An arginine juts from a helix on this target, with a leucine one turn away, putting a positive charge right beside a greasy surface. The target is a UPF0033 domain-containing protein from Alphaproteobacteria, and the sequence here may be just one domain of it.

Target sequence: MWNLDLTGLKCPLPTLKARKALNGAPAGKQVRILADDPMAAIDLPHFVAGSKHRLIESGRDGETLWFVIEAGGPPAPIDCPFDAVS

The starting design is a helical minibinder: SEEVELEVMFILLDIIPILQQIELLLEEGDSPEIRKKVRKYKKKVVKKVREAKRILRENGRSIKEFKEQLKDIAEFFKDEEEIYNLVKWLARN

The two are predicted to dock like this:
Amino acid sequence: MWNLDLTGLKCPLPTLKARKALNGAPAGKQVRILADDPMAAIDLPHFVAGSKHRLIESGRDGETLWFVIEAGGPPAPIDCPFDAVS
Amino acid sequence: SEEVELEVMFILLDIIPILQQIELLLEEGDSPEIRKKVRKYKKKVVKKVREAKRILRENGRSIKEFKEQLKDIAEFFKDEEEIYNLVKWLARN
Repeated sequence: MWNLDLTGLKCPLPTLKARKALNGAPAGKQVRILADDPMAAIDLPHFVAGSKHRLIESGRDGETLWFVIEAGGPPAPIDCPFDAVS
Repeated sequence: SEEVELEVMFILLDIIPILQQIELLLEEGDSPEIRKKVRKYKKKVVKKVREAKRILRENGRSIKEFKEQLKDIAEFFKDEEEIYNLVKWLARN
């Protein structure tokens, strides 16, 4: 399991760094992410839902949010017509 | 309202995967096909940034925080000069 401490960072940096780490991880690798920007509770699940990655579990410990995300492999081409581009 | 700020936040977040696609394309090579795709994606980023700025201005909101968020994105991509320069330019203008 990889650990990624993104506390102290504000939108969009937690999402940027999480996306980079997960897209570079082998399929099936679990990544544990910590963040304390309240917006991460919205933007990290949103990113995962539109990806090949899978949210295994998440929670909060005080002001710190934590996520365990399983990498789904390299990203699909963005020309997927539905969700990313109008 | 808070709906304006959320709409702008989602536009900002939609830019990120486009920039990462540009990064991946530039790492793959410099063929005419790659250059054409990069140009197309850059245009999409410009359109989205201008739309977010327009929404903020039309609703009487400052663009200062949005500019700071763009600067943070640019610094994240600082090792890829084409992306860095594009996003920095968009933050300034």

Nothing here is measured in a lab: the structures are computed, and so is the effect of every swap.

At the start, the binder's first helix lies across target residues including P12, L16, R19, D43 and H46. Its second helix reaches D79 in a loop near the target's C-terminus, and its third covers the target's stretch from P12 to K20. Each mutant is built on the best design so far and compared with it.

## Mutant 1: Y41->L

If Y41->L is introduced in helix 2, the predicted verdict for binding is little change. The tyrosine hydrogen-bonds to the target's D79, while leucine rests against its C80 and F82. Trading a polar contact for greasy ones seems to come out even, and Y41 stays.

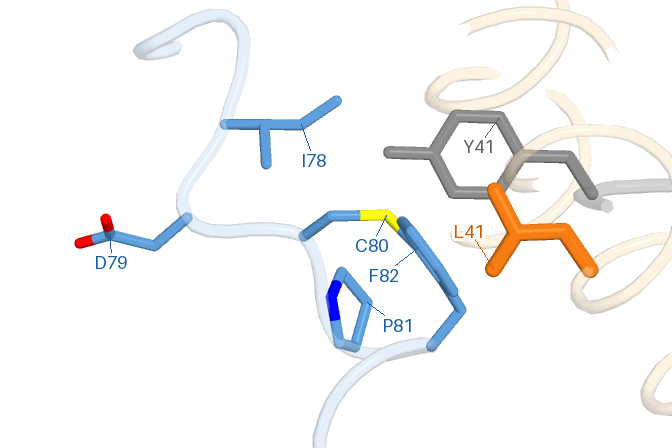
Y41->L, with the old side chain in gray, the new one in orange and target residues I78 to F82 in blue. In every panel, a dashed line is a polar contact in that particular model; only those that persist from model to model count as bonds in the text.

## Mutant 2: L24->M

For L24->M in helix 1, the computed binding call is about unchanged. Leucine has no consistent partner, whereas the longer methionine reaches the target's P75, and the binder's K37 picks up target P81. The added contacts bring no clear benefit, so L24 stays.

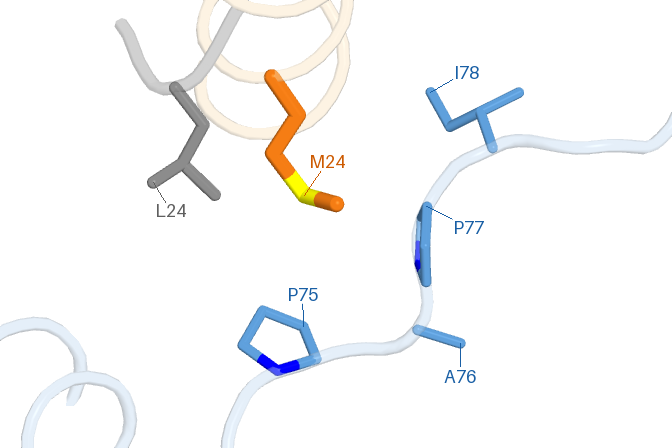
L24->M beside target residues P75 to I78.

## Mutant 3: L13->T

L13->T, in helix 1, is predicted to make a far worse binder. The leucine sits against the target's T15 and D43, and with threonine the binder can no longer be placed reliably. A shorter, more polar side chain probably fills this spot poorly.

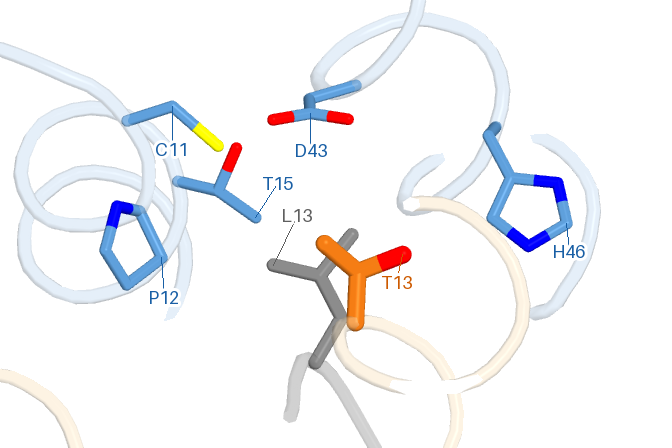
L13->T among target residues P12, T15, D43 and H46.

## Mutant 4: L13->V

If L13->V goes in instead, the predicted verdict is impaired binding. Again no dependable pose emerges to compare with leucine's hold on target T15 and D43. Valine is nonpolar but shaped like threonine, which suggests that leucine's reach and shape matter along with its greasiness. The leucine stays.

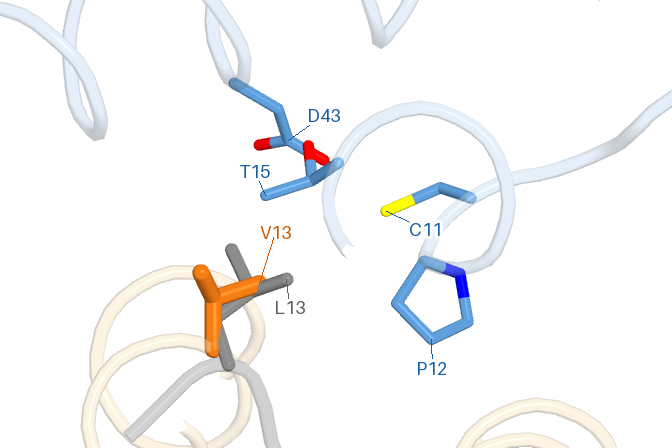
L13->V with target residues C11, P12, T15 and D43.

## Mutant 5: P17->A

For P17->A, the computed binding call is improved. The proline leans on the target's R19, but with alanine the pose shifts and this position meets target F82. Along the same helix, binder L6, M9 and I16 gain contacts with target I42, D43 and P12, respectively, while M9 leaves target C11 and L12 leaves target P12.

Proline interrupts a helix's backbone hydrogen bonds, so alanine plausibly lets helix 1 settle into a better fit. The swap is carried forward.

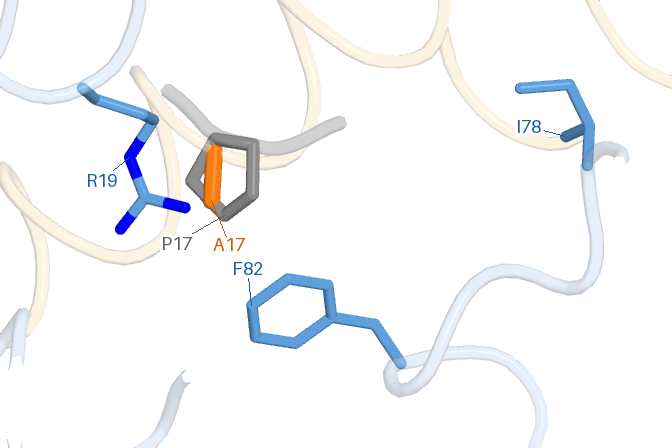
P17->A with target residues R19, I78 and F82.

## Mutant 6: D14->E

D14->E, in helix 1, is modelled as a roughly neutral change. Aspartate only grazes the target's F82, and glutamate, one carbon longer, lies against it. Meanwhile binder L24 loses target P75, perhaps offsetting the gain. D14 stays.

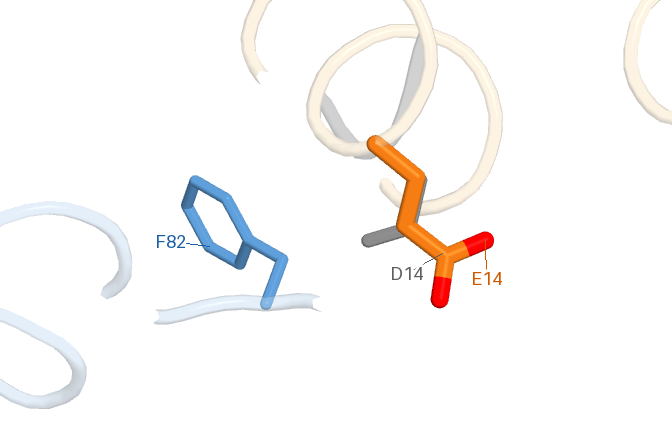
D14->E next to the target's F82.

## Mutant 7: F10->M, L25->D and F77->I

If F10->M and L25->D in helix 1 are introduced with F77->I in helix 3, the predicted verdict is severely impaired binding. Beforehand, F10 contacts the target's H46, L25 brushes its I78 and F77 covers its L16. Afterward the pose is too uncertain to read. Losing aromatic rings or adding a charge could each hurt, but no single swap can be blamed, and all are dropped.

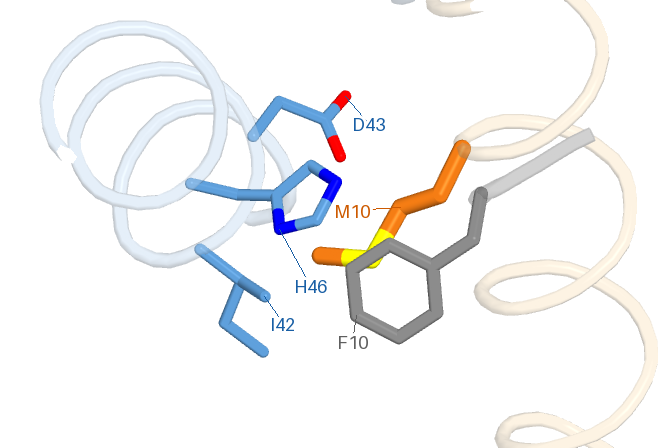
F10->M with target residues I42, D43 and H46.

## Mutant 8: Q21->N, Y41->N and K44->V

For Q21->N in helix 1, with Y41->N and K44->V in helix 2, the computed binding call is improved. All three face the target's C-terminal loop. Where Q21 touched the loop's C80, N21 hydrogen-bonds to its backbone at I78 and nestles against I78 and P81. Binder N41 trades tyrosine's hydrogen bonds to target D83 and the C80 backbone for one to the D79 backbone. Binder V44 rests on target C80, giving up lysine's salt bridge to D83 and hydrogen bond to the F82 backbone.

Shorter side chains may let the loop lie more snugly, though this mutant cannot divide the credit. All three are kept.

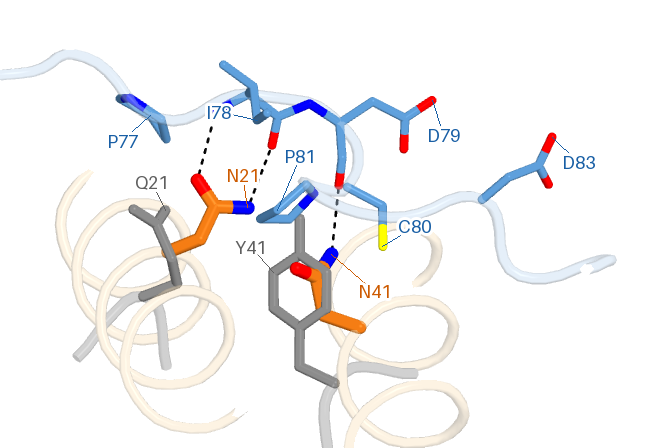
Q21->N and Y41->N along target residues P77 to P81 and D83.

## Mutant 9: Q20->E

Q20->E, in helix 1, is expected to make a better binder. Glutamine already touches and hydrogen-bonds to the target's R19. Glutamate has nearly the same shape but is negatively charged, and it forms a salt bridge there. That pairing apparently outweighs the greasy contacts lost elsewhere, at target P12 and L16. E20 joins the best design so far.

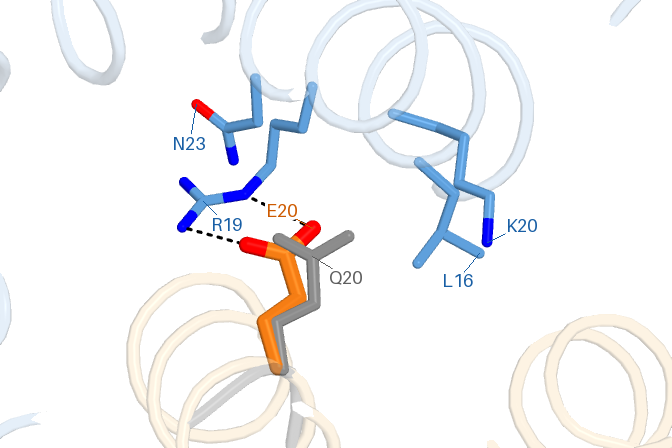
Q20->E with target residues L16, R19, K20 and N23.

## Mutant 10: L25->W

If L25->W is introduced in helix 1, the predicted verdict is weaker binding. Tryptophan keeps leucine's contact with target P77, spreads onto I78 and hydrogen-bonds to its backbone, while binder K37 gains a salt bridge to target D79. These gains do not explain the decline. L25 stays.

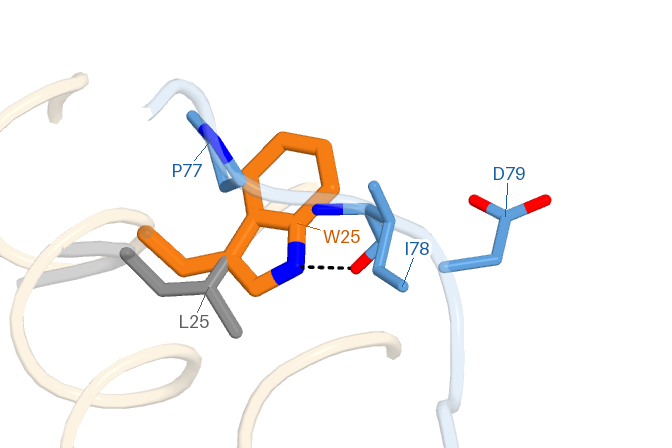
L25->W beside target residues P77, I78 and D79.

## Mutant 11: N21->Q

For the reversal N21->Q, the computed binding call is weakened. Glutamine lands on target P77, losing asparagine's hydrogen bond to the I78 backbone and its fit against I78 and P81. Binder K40 also loses its salt bridge to target D79. This isolates one swap from mutant 8 and suggests that asparagine's shorter reach suits the loop. N21 stays.

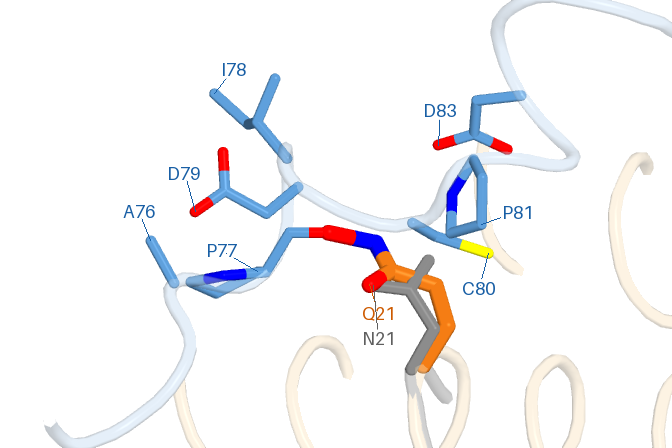
N21->Q with target residues A76 to P81 and D83.

## Mutant 12: M9->H

M9->H, in helix 1, is predicted to make a better binder. Methionine lies against the target's M39 and I42. Histidine keeps the M39 contact and hydrogen-bonds to target D43, so its polar ring plausibly suits a patch that is part greasy, part acidic. Binder K40 also gains a salt bridge to target D83. H9 is carried forward.

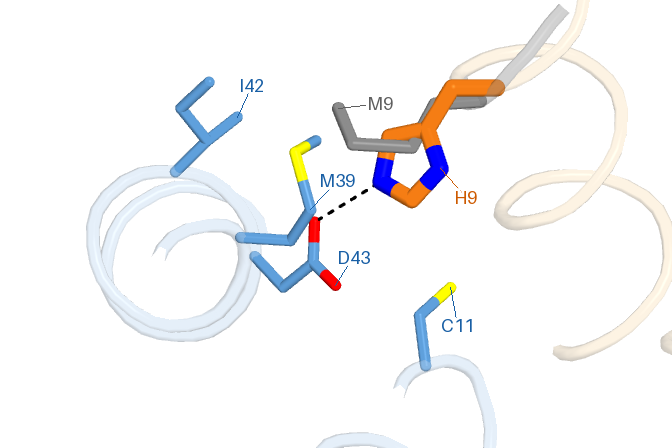
M9->H among target residues C11, M39, I42 and D43.

## Mutant 13: E20->Q

If E20->Q restores the glutamine, the predicted verdict is impaired binding. The salt bridge disappears, Q20 merely skims target R19 and N23, and binder I16 loses R19 too. Both directions of this swap point to the value of the charge, and E20 stays.

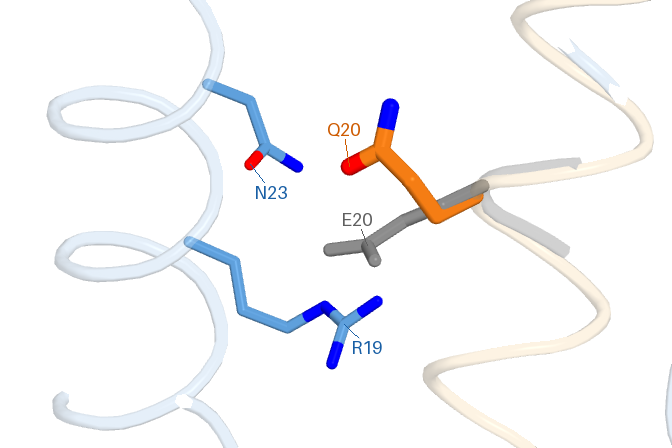
E20->Q with target residues R19 and N23.

## Mutant 14: L13->R

For L13->R, the computed binding call is weakened. Leucine now sits against target D43 and H46, and arginine keeps both contacts while adding a salt bridge to D43. However, binder F10 comes away from target I42 and H46, and binder I16 from target R19. The long side chain may be unseating its neighbors, and the swap is dropped.

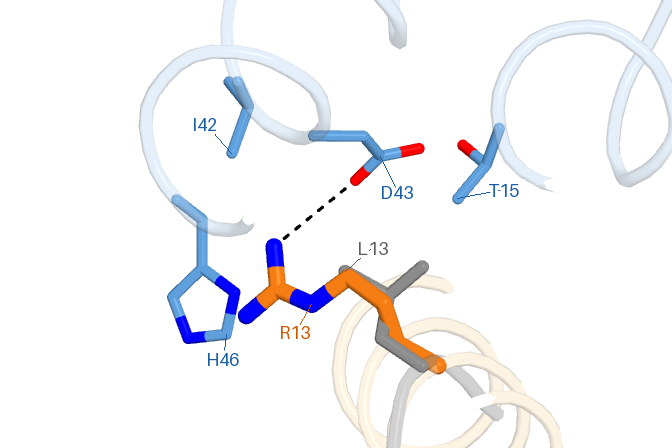
L13->R among target residues T15, I42, D43 and H46.

## Mutant 15: L12->Y, L13->F and F76->R

L12->Y and L13->F in helix 1, together with F76->R in helix 3, are expected to make a far worse binder. Y12 settles on target P12, which leucine hardly reached. F13 faces target P12, T15 and L16 instead of D43 and H46. R76 keeps target L16 but loses K17 and K20, and binder Q69 and D72 lift off target P12. Crowding there or the loss of the ring at 76 could be responsible, but the effects cannot be separated. None of the swaps is kept.

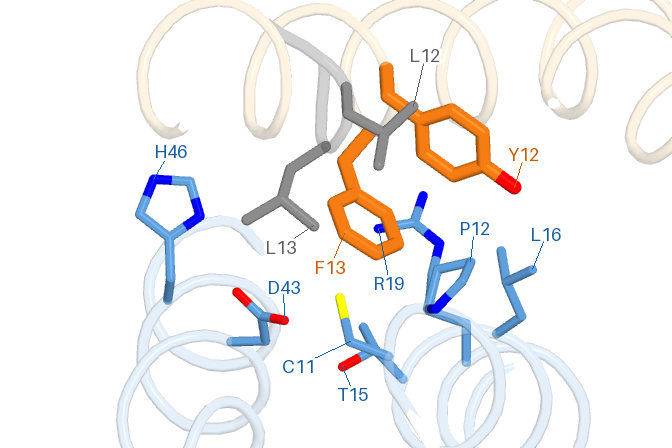
L13->F and L12->Y with target residues including P12, T15, L16, D43 and H46.

## Mutant 16: N21->M

If N21->M is introduced, the predicted verdict is weaker binding. Methionine cannot replace the hydrogen bond to the target's I78 backbone and turns to its C80 and F82, while binder K40 loses contacts along the loop. Since glutamine also falls short, this position seems to need both a polar tip and a short reach. N21 stays.

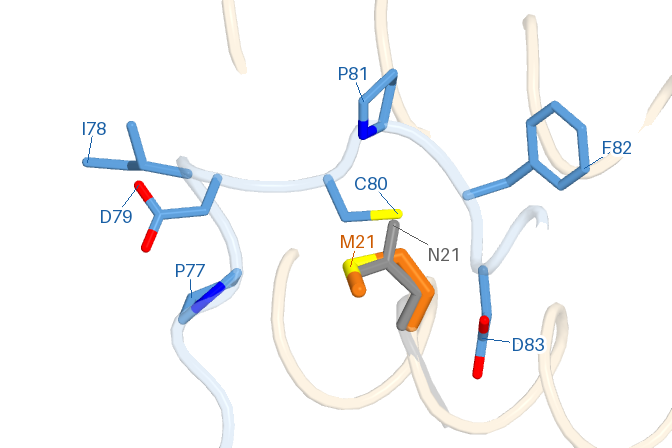
N21->M along target residues P77 to D83.

## Mutant 17: L25->Y

For L25->Y, the computed binding call is about unchanged. Tyrosine keeps leucine's contact with target P77 and hydrogen-bonds to the I78 backbone, but binder N21 shifts its packing from target I78 and P81 to P77. Gains and losses may cancel, and L25 stays.

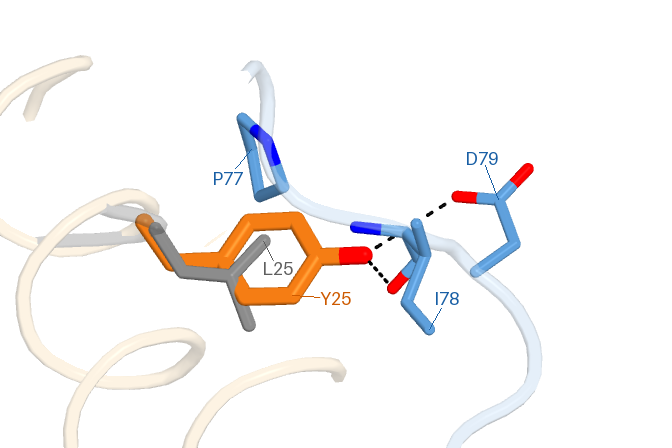
L25->Y beside target residues P77, I78 and D79.

## What this target wants

The best design overall is mutant 12, which carries M9->H, P17->A, Q20->E, Q21->N, Y41->N and K44->V and is predicted to bind far better than the start.

Final sequence: SEEVELEVHFILLDIIAILENIELLLEEGDSPEIRKKVRKNKKVVVKKVREAKRILRENGRSIKEFKEQLKDIAEFFKDEEEIYNLVKWLARN

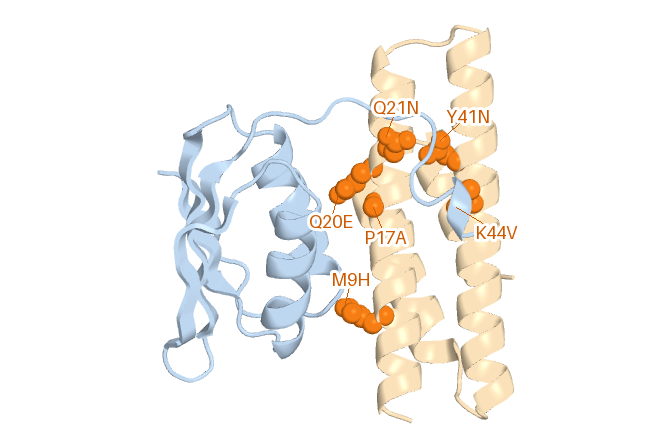
The final complex, with the target in pale blue, the binder in pale orange and side chains that differ from the start as orange spheres.

The predictions favor a binder whose first helix carries most of the interface. They prefer histidine at 9 to hydrogen-bond with target D43, leucine at 13 against target D43 and H46, helix-friendly alanine at 17, glutamate at 20 opposite target R19, and asparagine at 21 for the target's I78 backbone.

On helix 2, N41 and V44 meet the target's C-terminal loop. The binder's F10 lays an aromatic ring on target I42 and H46, and its F76 does the same on target L16, K17 and K20. These four choices are tested only in groups, so their individual worth is less certain.

The predictions argue against proline at binder position 17, short branched side chains or arginine at 13, neutral glutamine at 20, longer side chains at 21 and tryptophan at 25. They favor side chains that match their spot in length and chemistry while leaving their neighbors seated, and an added contact alone is no promise of a gain.